The starting design was a nanobody modeled against a helical surface of a probable phosphate transport system regulator from Thermococcaceae.

Target sequence: MKRKALEKARNLLRAEGDGVINGMRTLTTEVQRNEYGRMEDLLWEVTNTSEELNNVLIEILLRYQPLASELRFVRSAFNANYDLYRMMRHLSCIEVLLNLHGSEEQRDLVMEAMEIFLPWVTRGVEALVSKREIPVEELPFIEFEFNELWDSYVRTETPYVMGTLVHLEGFFNHTKNLLRSAVYYLLGSKGLEKTPILYIV

Starting nanobody sequence: QVKLEESGGGLVQAGRSLRLSCAASEHTEDAIRIGWFRQAPGKERESVAVILNLFGYPSYADSVKGRFTISRDNAKKTLYLQMNSLKPEDTAVYYCAARYLGFGGSDSWGQGTQVTVSS

Modelled complex:
Amino acid sequence: MKRKALEKARNLLRAEGDGVINGMRTLTTEVQRNEYGRMEDLLWEVTNTSEELNNVLIEILLRYQPLASELRFVRSAFNANYDLYRMMRHLSCIEVLLNLHGSEEQRDLVMEAMEIFLPWVTRGVEALVSKREIPVEELPFIEFEFNELWDSYVRTETPYVMGTLVHLEGFFNHTKNLLRSAVYYLLGSKGLEKTPILYIV
Amino acid sequence: QVKLEESGGGLVQAGRSLRLSCAASEHTEDAIRIGWFRQAPGKERESVAVILNLFGYPSYADSVKGRFTISRDNAKKTLYLQMNSLKPEDTAVYYCAARYLGFGGSDSWGQGTQVTVSS
């Protein structure tokens, strides 16, 4: 039934989003303890959830012909699914780099980035799964904060720090895409057109 | 906008300790970062110690690691900087600052407190 399939998709999207948020929080705990190893298992969990969500979303399109807000949800869920998976892959790669080097500079970079991103990832997920509002007037702040972060580390002479920074840039770009999907879901195409700062690179 | 007021500065001999306090007019838990900066005569202002509020993660300048400790008491709306093993190079005006969400980095700064370390 369409109602059950849409509820299942919403629950899977919530589980995937919570998985990425848990990955971010776990990584911060690992940085504070300087002990690494949890991201591979968390990535497998997110990957499995992501694959199941894709299958359910395809079933909805093929069997139930969603309209209006349901179609906006399905489109947003497809896009968010990909972005959340990519974000988790970036966390896993960052963990590998931290485990190889783990310098204080690298650890400071990761902690600063997670501070910037976690509130916005949380808002993006909650908007998609619970229709919670996003403070669209604050959206320029995430880009301002990331640009300051980038400027603080881009001249590093340490390859592991630079590699970490590049993965965090990838994470940041997928965070913007997640927020774009959330704004589209909440406000439609017109709302998205009025929020130009969410341009995809 | 939060108002910040530093106290606890003064003249102290090298090797001794000082504790700086920063009183806030309102709660700073919603700040992204809160911390201490300093400016020595003829030098640029530099970060000393910062707390990343979401995770409570302290970050320190290399020159003060192991000697300075940042902490916060949310009930008192107060940020502290415990400065141990002071050196003449620590002589500066120390500022408390908080950054909030908002375009342009809505920073609030205190007026500063002088710390002078005599050899």

Residues are numbered sequentially along each chain, without an antibody numbering scheme. The nanobody's CDR2 loop lay across the target's Met111, Glu115 and neighboring residues. CDR1 and CDR3 reached toward the target's Phe141, Glu145 and Glu148, while framework Lys65 formed a salt bridge with its Glu104. All structures and binding effects described here were computed, and none has been tested by experiment. Each variant was made from the baseline, the best design up to that point.

The first mutation, Phe103Thr, replaced a CDR3 ring that rested against the target's Pro140. The variant was predicted to bind more weakly and could not be placed reliably on the target. The smaller, more polar threonine may have offered too little surface for packing.

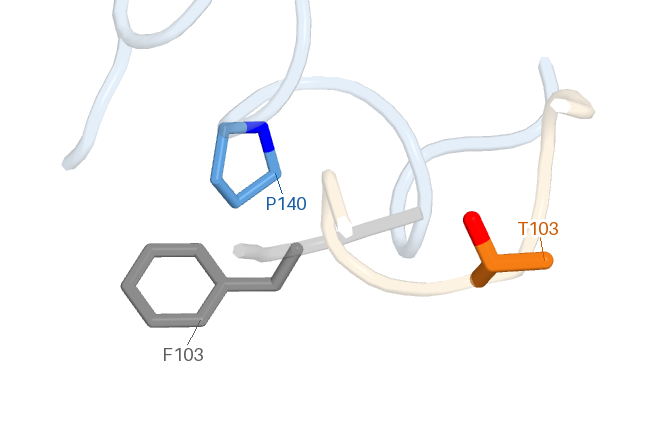
Phe103Thr, overlaid on the baseline pose near Pro140, with the old side chain gray, the new one orange and target residues blue. Dashes in these pictures mark polar contacts in a single prediction; the text counts only contacts that most of the models share.

In CDR1, Ile32Leu rearranged the branching of a side chain that lay against the target's Phe141. Predicted binding was essentially unchanged, and the baseline was kept. Leucine met the same ring, suggesting that either hydrophobic shape served in this setting.

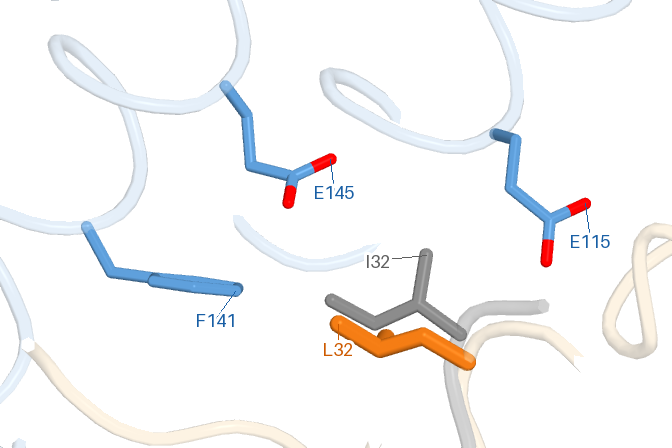
Ile32Leu with the target's Glu115, Phe141 and Glu145.

Phe55Glu put a carboxylate in place of a CDR2 ring that touched the target's Thr28, Met111, Met114, Glu115 and Leu118. This variant was predicted to bind far more weakly, with no dependable pose. Burying a charge among mostly nonpolar side chains, beside another glutamate, was probably costly.

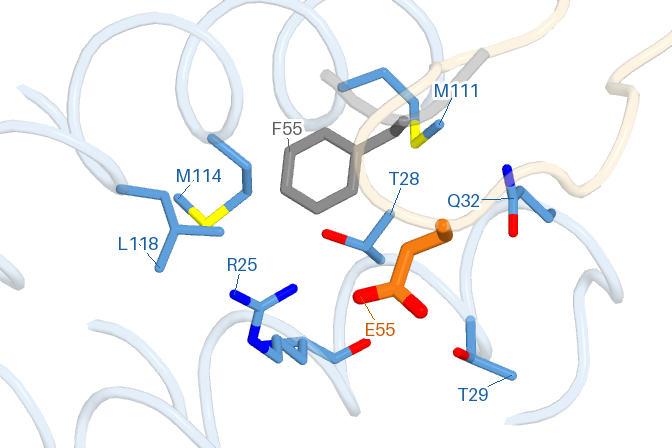
Phe55Glu among target residues including Thr28, Met111, Met114 and Leu118.

Leu101Arg introduced a positive charge where CDR3 had leaned on the target's Phe141. The variant was predicted to bind more tightly and became the baseline. The arginine lay against the target's Trp120, though it also approached the like-charged Arg123. Its long side chain may have suited both the aromatic ring and the generally acidic surroundings enough to outweigh that repulsion.

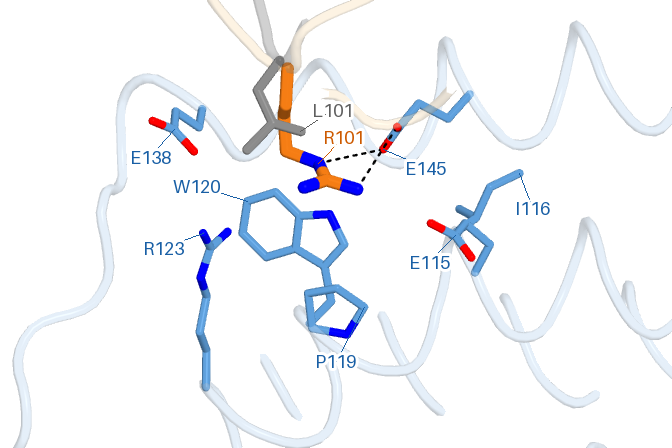
Leu101Arg with target residues including Glu115, Trp120 and Arg123.

Phe103Thr was then tried on the new baseline, where the ring only grazed the target's Glu137 and Phe141. Again the prediction was weaker binding. Threonine made no lasting contact, although so small a loss at the interface did not clearly explain the result.

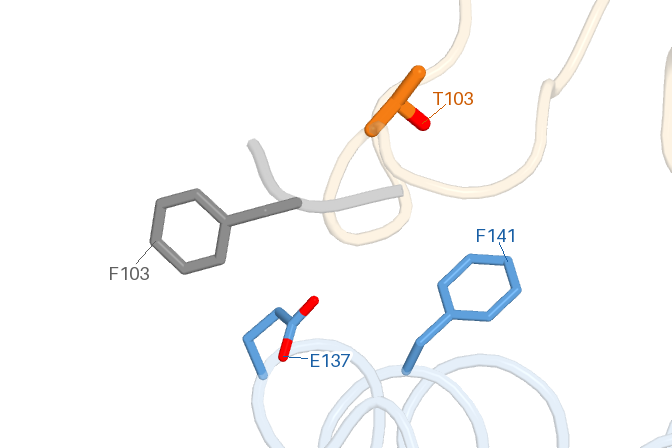
Phe103Thr beside the target's Glu137 and Phe141.

Leu52Ala shortened a CDR2 side chain nestled against the target's Met111, Glu112 and Glu115. Much weaker binding was predicted, and the model settled on no reliable arrangement. A methyl group probably could not fill the space that leucine had occupied between the methionine and the nonpolar stems of the glutamates.

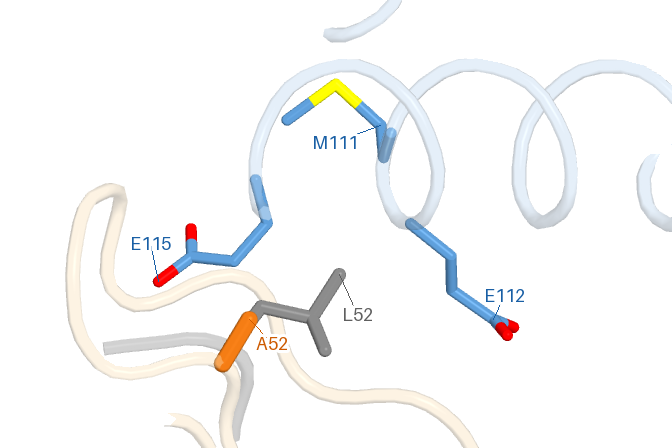
Leu52Ala with the target's Met111, Glu112 and Glu115.

Leu52Val put a branched side chain, one carbon smaller than leucine, at the same three contacts. It too was predicted to bind far more weakly and lacked a trustworthy pose. Together, the two variants suggested that hydrophobic character was insufficient without leucine's reach and shape.

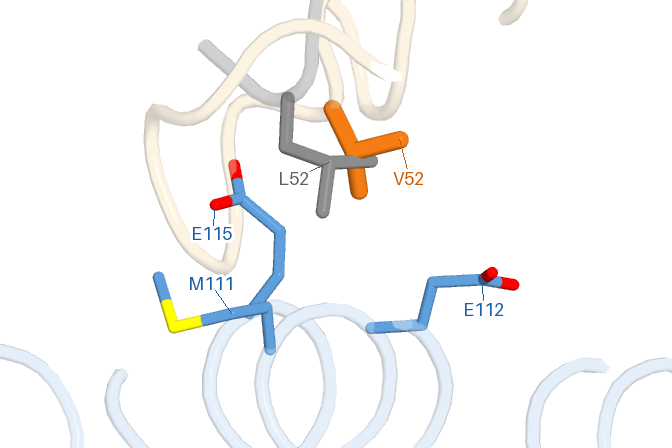
Leu52Val, overlaid on the baseline pose, with the target's Met111, Glu112 and Glu115.

Arg33Met removed the charge from a CDR1 residue that, in this baseline, only brushed the target's Glu112. The variant was predicted to bind much more weakly, and its position on the target was uncertain. That faint contact did not account for the loss, but arginine may have supplied longer-range attraction to the acidic surface.

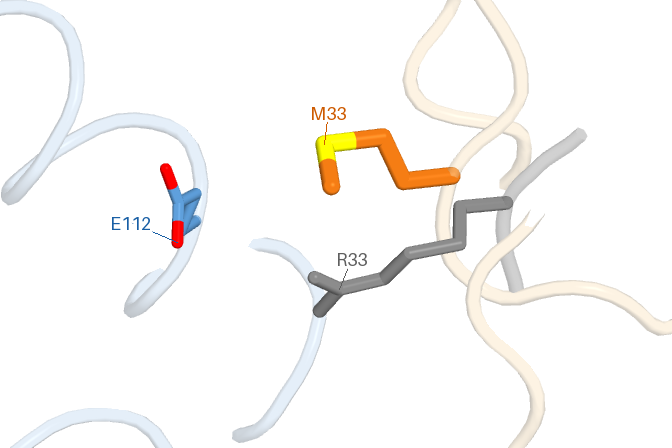
Arg33Met near the target's Glu112.

Asn53Arg changed a CDR2 residue whose backbone was hydrogen-bonded to the target's Glu115. Binding was predicted to be weaker. That bond survived, but the backbone of the nanobody's Phe55 gave up its own bond to Glu115 for one to the target's Gln32. The larger side chain may have shifted the loop, and it gained no salt bridge in return.

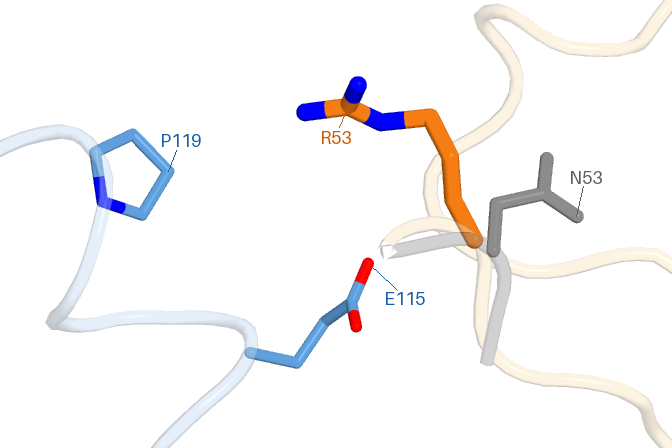
Asn53Arg with the target's Glu115 and Pro119.

One variant combined Gly56Asp, Ser59Phe, Gly102Tyr and Phe103Thr. Of the old residues, Gly56 had no consistent contact, Ser59 skimmed the target's Asp108, Gly102 skimmed its Phe141, and Phe103 lightly met its Glu137 and Phe141. The combination was predicted to bind more tightly, and all four mutations entered the baseline.

The nanobody's Phe59 now lay against the target's Asp108 and Glu112. Tyr102 spread across the target's Trp120, Arg123, Glu138 and Phe141, with a hydrogen bond to Arg123, while Asp56 and Thr103 made little or no contact. The nanobody's Arg101 left the vicinity of Arg123 and gained a salt bridge and a hydrogen bond with the target's Glu115, whereas Lys65 lost its packing against the target's Glu104. The two added rings plausibly helped by covering more surface, but no single mutation could be credited.

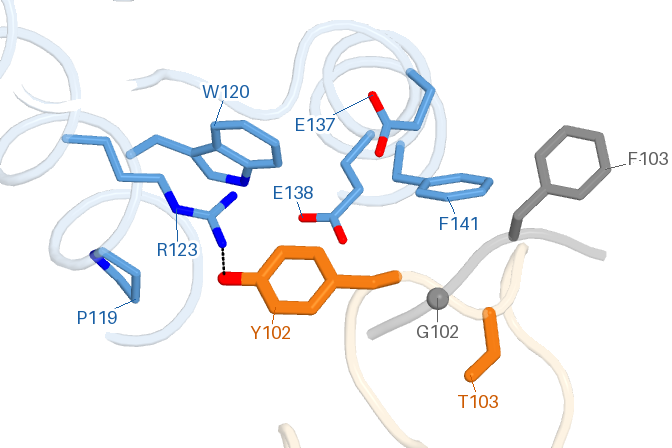
Gly102Tyr and Phe103Thr with target residues including Trp120, Arg123, Glu138 and Phe141.

Phe55Gly removed the side chain that filled the patch around the target's Met111, Met114 and Leu118, at a position whose backbone also bonded to Glu115. The prediction was far weaker binding, without a well-defined pose. Since glycine added no charge, this result and that for glutamate both pointed to a need for the ring itself.

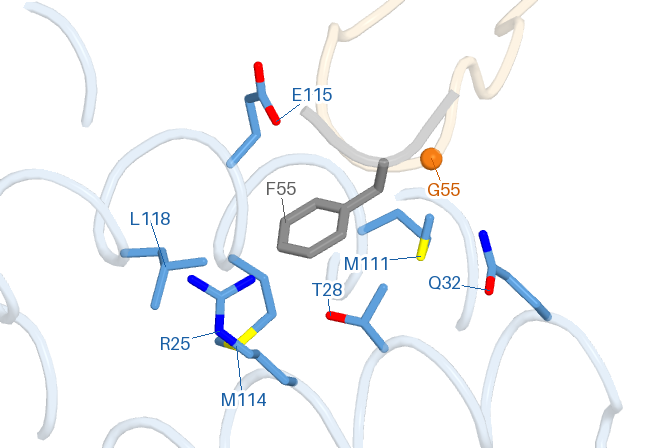
Phe55Gly with target residues including Met111, Met114, Glu115 and Leu118.

Leu54Phe, Tyr57Phe, Phe59Tyr and Arg99Lys were made together. Leu54 had touched the target's Glu115 and Pro119, and Tyr57 had met its Gln32 and Met111 while hydrogen-bonding to Asp108. Phe59 had covered the target's Asp108 and Glu112, and Arg99 had paired with its Glu148. The variant was predicted to bind far more weakly and had no reliable placement. Crowding at position 54 or loss of the Tyr57 hydroxyl could have contributed, but the effects were not separable.

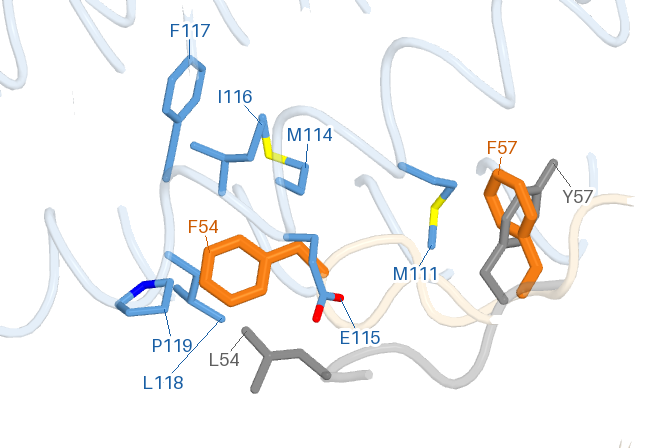
Tyr57Phe and Leu54Phe, overlaid on the baseline pose, with target residues including Met111, Glu115 and Pro119.

Ile32Leu was tested again, with the isoleucine now resting against the target's Glu145. This time the variant was predicted to bind much more tightly, and it became the baseline. Leucine reached the target's Glu115 and Ile116, and the nanobody's Arg101 added packing against Glu115, although Tyr102 lost its hydrogen bond to the target's Arg123. The intervening mutations had perhaps positioned the loops so that leucine could find a hydrophobic partner it had missed before.

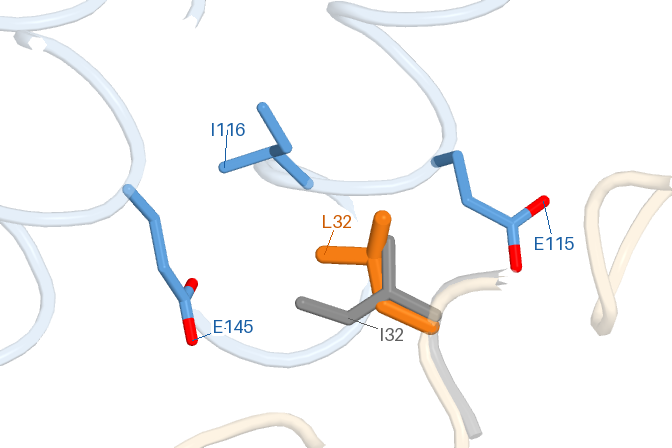
Ile32Leu with the target's Glu115, Ile116 and Glu145.

Another variant carried Phe59Gly, Arg101Lys, Tyr102Phe and Gly104Pro. On the target, Phe59 had contacted Asp108 and Glu112, Arg101 had engaged Glu115 and Pro119, Tyr102 had met Trp120, Arg123, Glu138 and Glu145, and Gly104 had grazed Phe141 and Phe144. Far weaker binding was predicted.

Gly59 and Lys101 made no persistent contacts. Phe102 still touched the target's Trp120, and both it and Pro104 met Phe141. The nanobody's Arg33 and Arg99 paired with the target's Glu145, with Arg99 releasing Glu148. These new contacts apparently could not make up for losses spread over two loops.

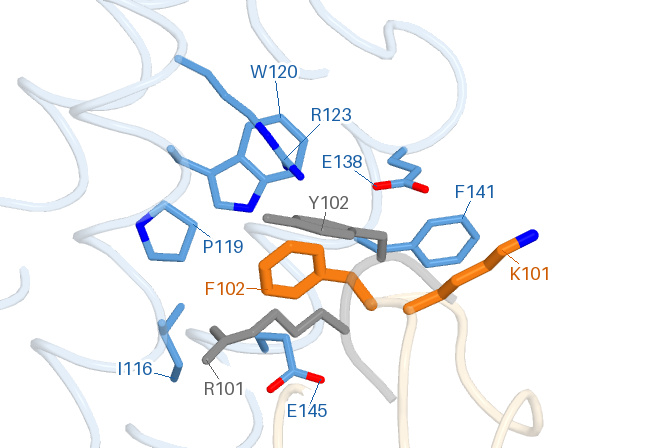
Tyr102Phe and Arg101Lys with target residues including Pro119, Trp120, Arg123 and Phe141.

Asn53His, Phe55Tyr, Tyr57Trp and Arg99Ile altered CDR2 and CDR3 together. Asn53 and Phe55 had made backbone bonds to the target's Glu115, with Phe55 also filling the methionine patch. Tyr57 had met the target's Asp108 and Met111, and Arg99 its Glu148. This variant was predicted to bind much more weakly, with its pose unresolved. Three larger side chains may have crowded CDR2, and isoleucine could not form a salt bridge, but the share of each was unknown.

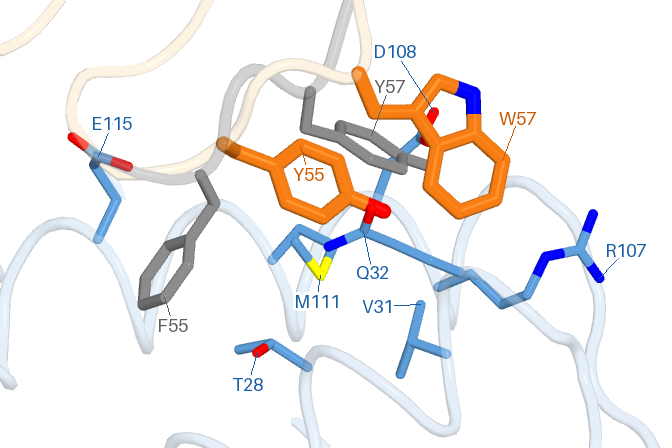
Phe55Tyr and Tyr57Trp, overlaid on the baseline pose, with target residues including Thr28, Gln32, Asp108 and Met111.

Leu54Ile was combined with Tyr102Val, Thr103Glu and Gly104His. Leu54 had lain against the target's Glu115, Leu118 and Pro119, Tyr102 had spanned its Trp120, Arg123 and Glu138, and Thr103 and Gly104 had only skirted its Phe141. Binding was predicted to be far weaker.

Ile54 kept its backbone bond to the target's Glu115 but lost Leu118, and Val102 touched only Glu138. Glu103 met the target's Phe141, His104 found no regular partner, and the nanobody's Leu52 lost contact with the target's Glu112. Reduced packing in both loops was a likely cause, though no mutation was isolated.

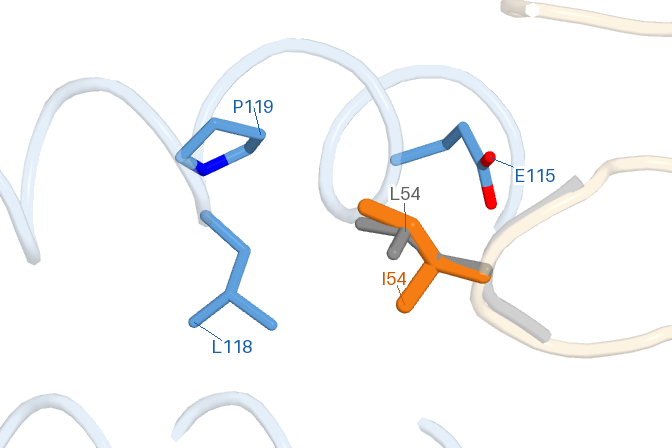
Leu54Ile with the target's Glu115, Leu118 and Pro119.

The best design overall carried Ile32Leu, Gly56Asp, Ser59Phe, Leu101Arg, Gly102Tyr and Phe103Thr. It was predicted to bind far more tightly than the starting nanobody, with a confidently modeled interface.

Final nanobody sequence: QVKLEESGGGLVQAGRSLRLSCAASEHTEDALRIGWFRQAPGKERESVAVILNLFDYPFYADSVKGRFTISRDNAKKTLYLQMNSLKPEDTAVYYCAARYRYTGGSDSWGQGTQVTVSS

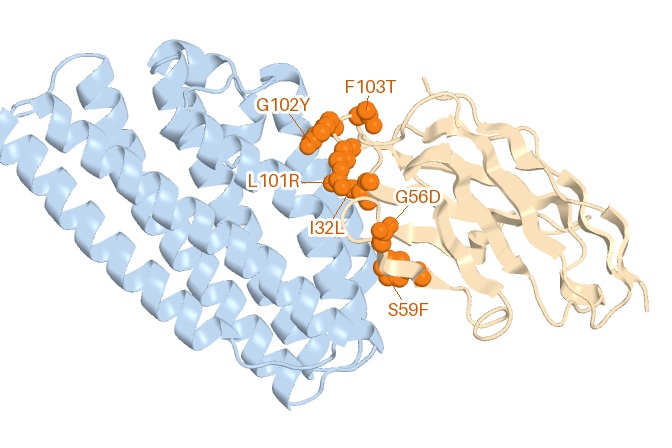
The whole final complex, with the target pale blue, the nanobody pale orange and the side chains that differ from the start as orange spheres.

The predictions favored a closely fitted hydrophobic core in CDR2, with the nanobody's Leu52 against the target's Met111 and Phe55 against its Met111, Met114 and Leu118. The target's Glu115 served as a polar anchor, bonding to the backbone of nanobody residues 53 to 55 and pairing with Arg101. Once the other mutations were present, leucine was preferred at nanobody position 32, beside the target's Ile116.

Around this core, the favored design met acidic residues with positive charges: the nanobody's Arg33, Lys65 and Arg99 paired with the target's Glu112, Glu104 and Glu148, respectively. It also placed the rings of Tyr57 and Phe59 by the target's Asp108, and that of Tyr102 against its Trp120, although these were never tested singly. The predictions argued against shrinking Leu52, replacing Phe55 with a tiny or acidic residue, neutralizing Arg33, putting arginine at position 53, or making Phe103Thr on its own.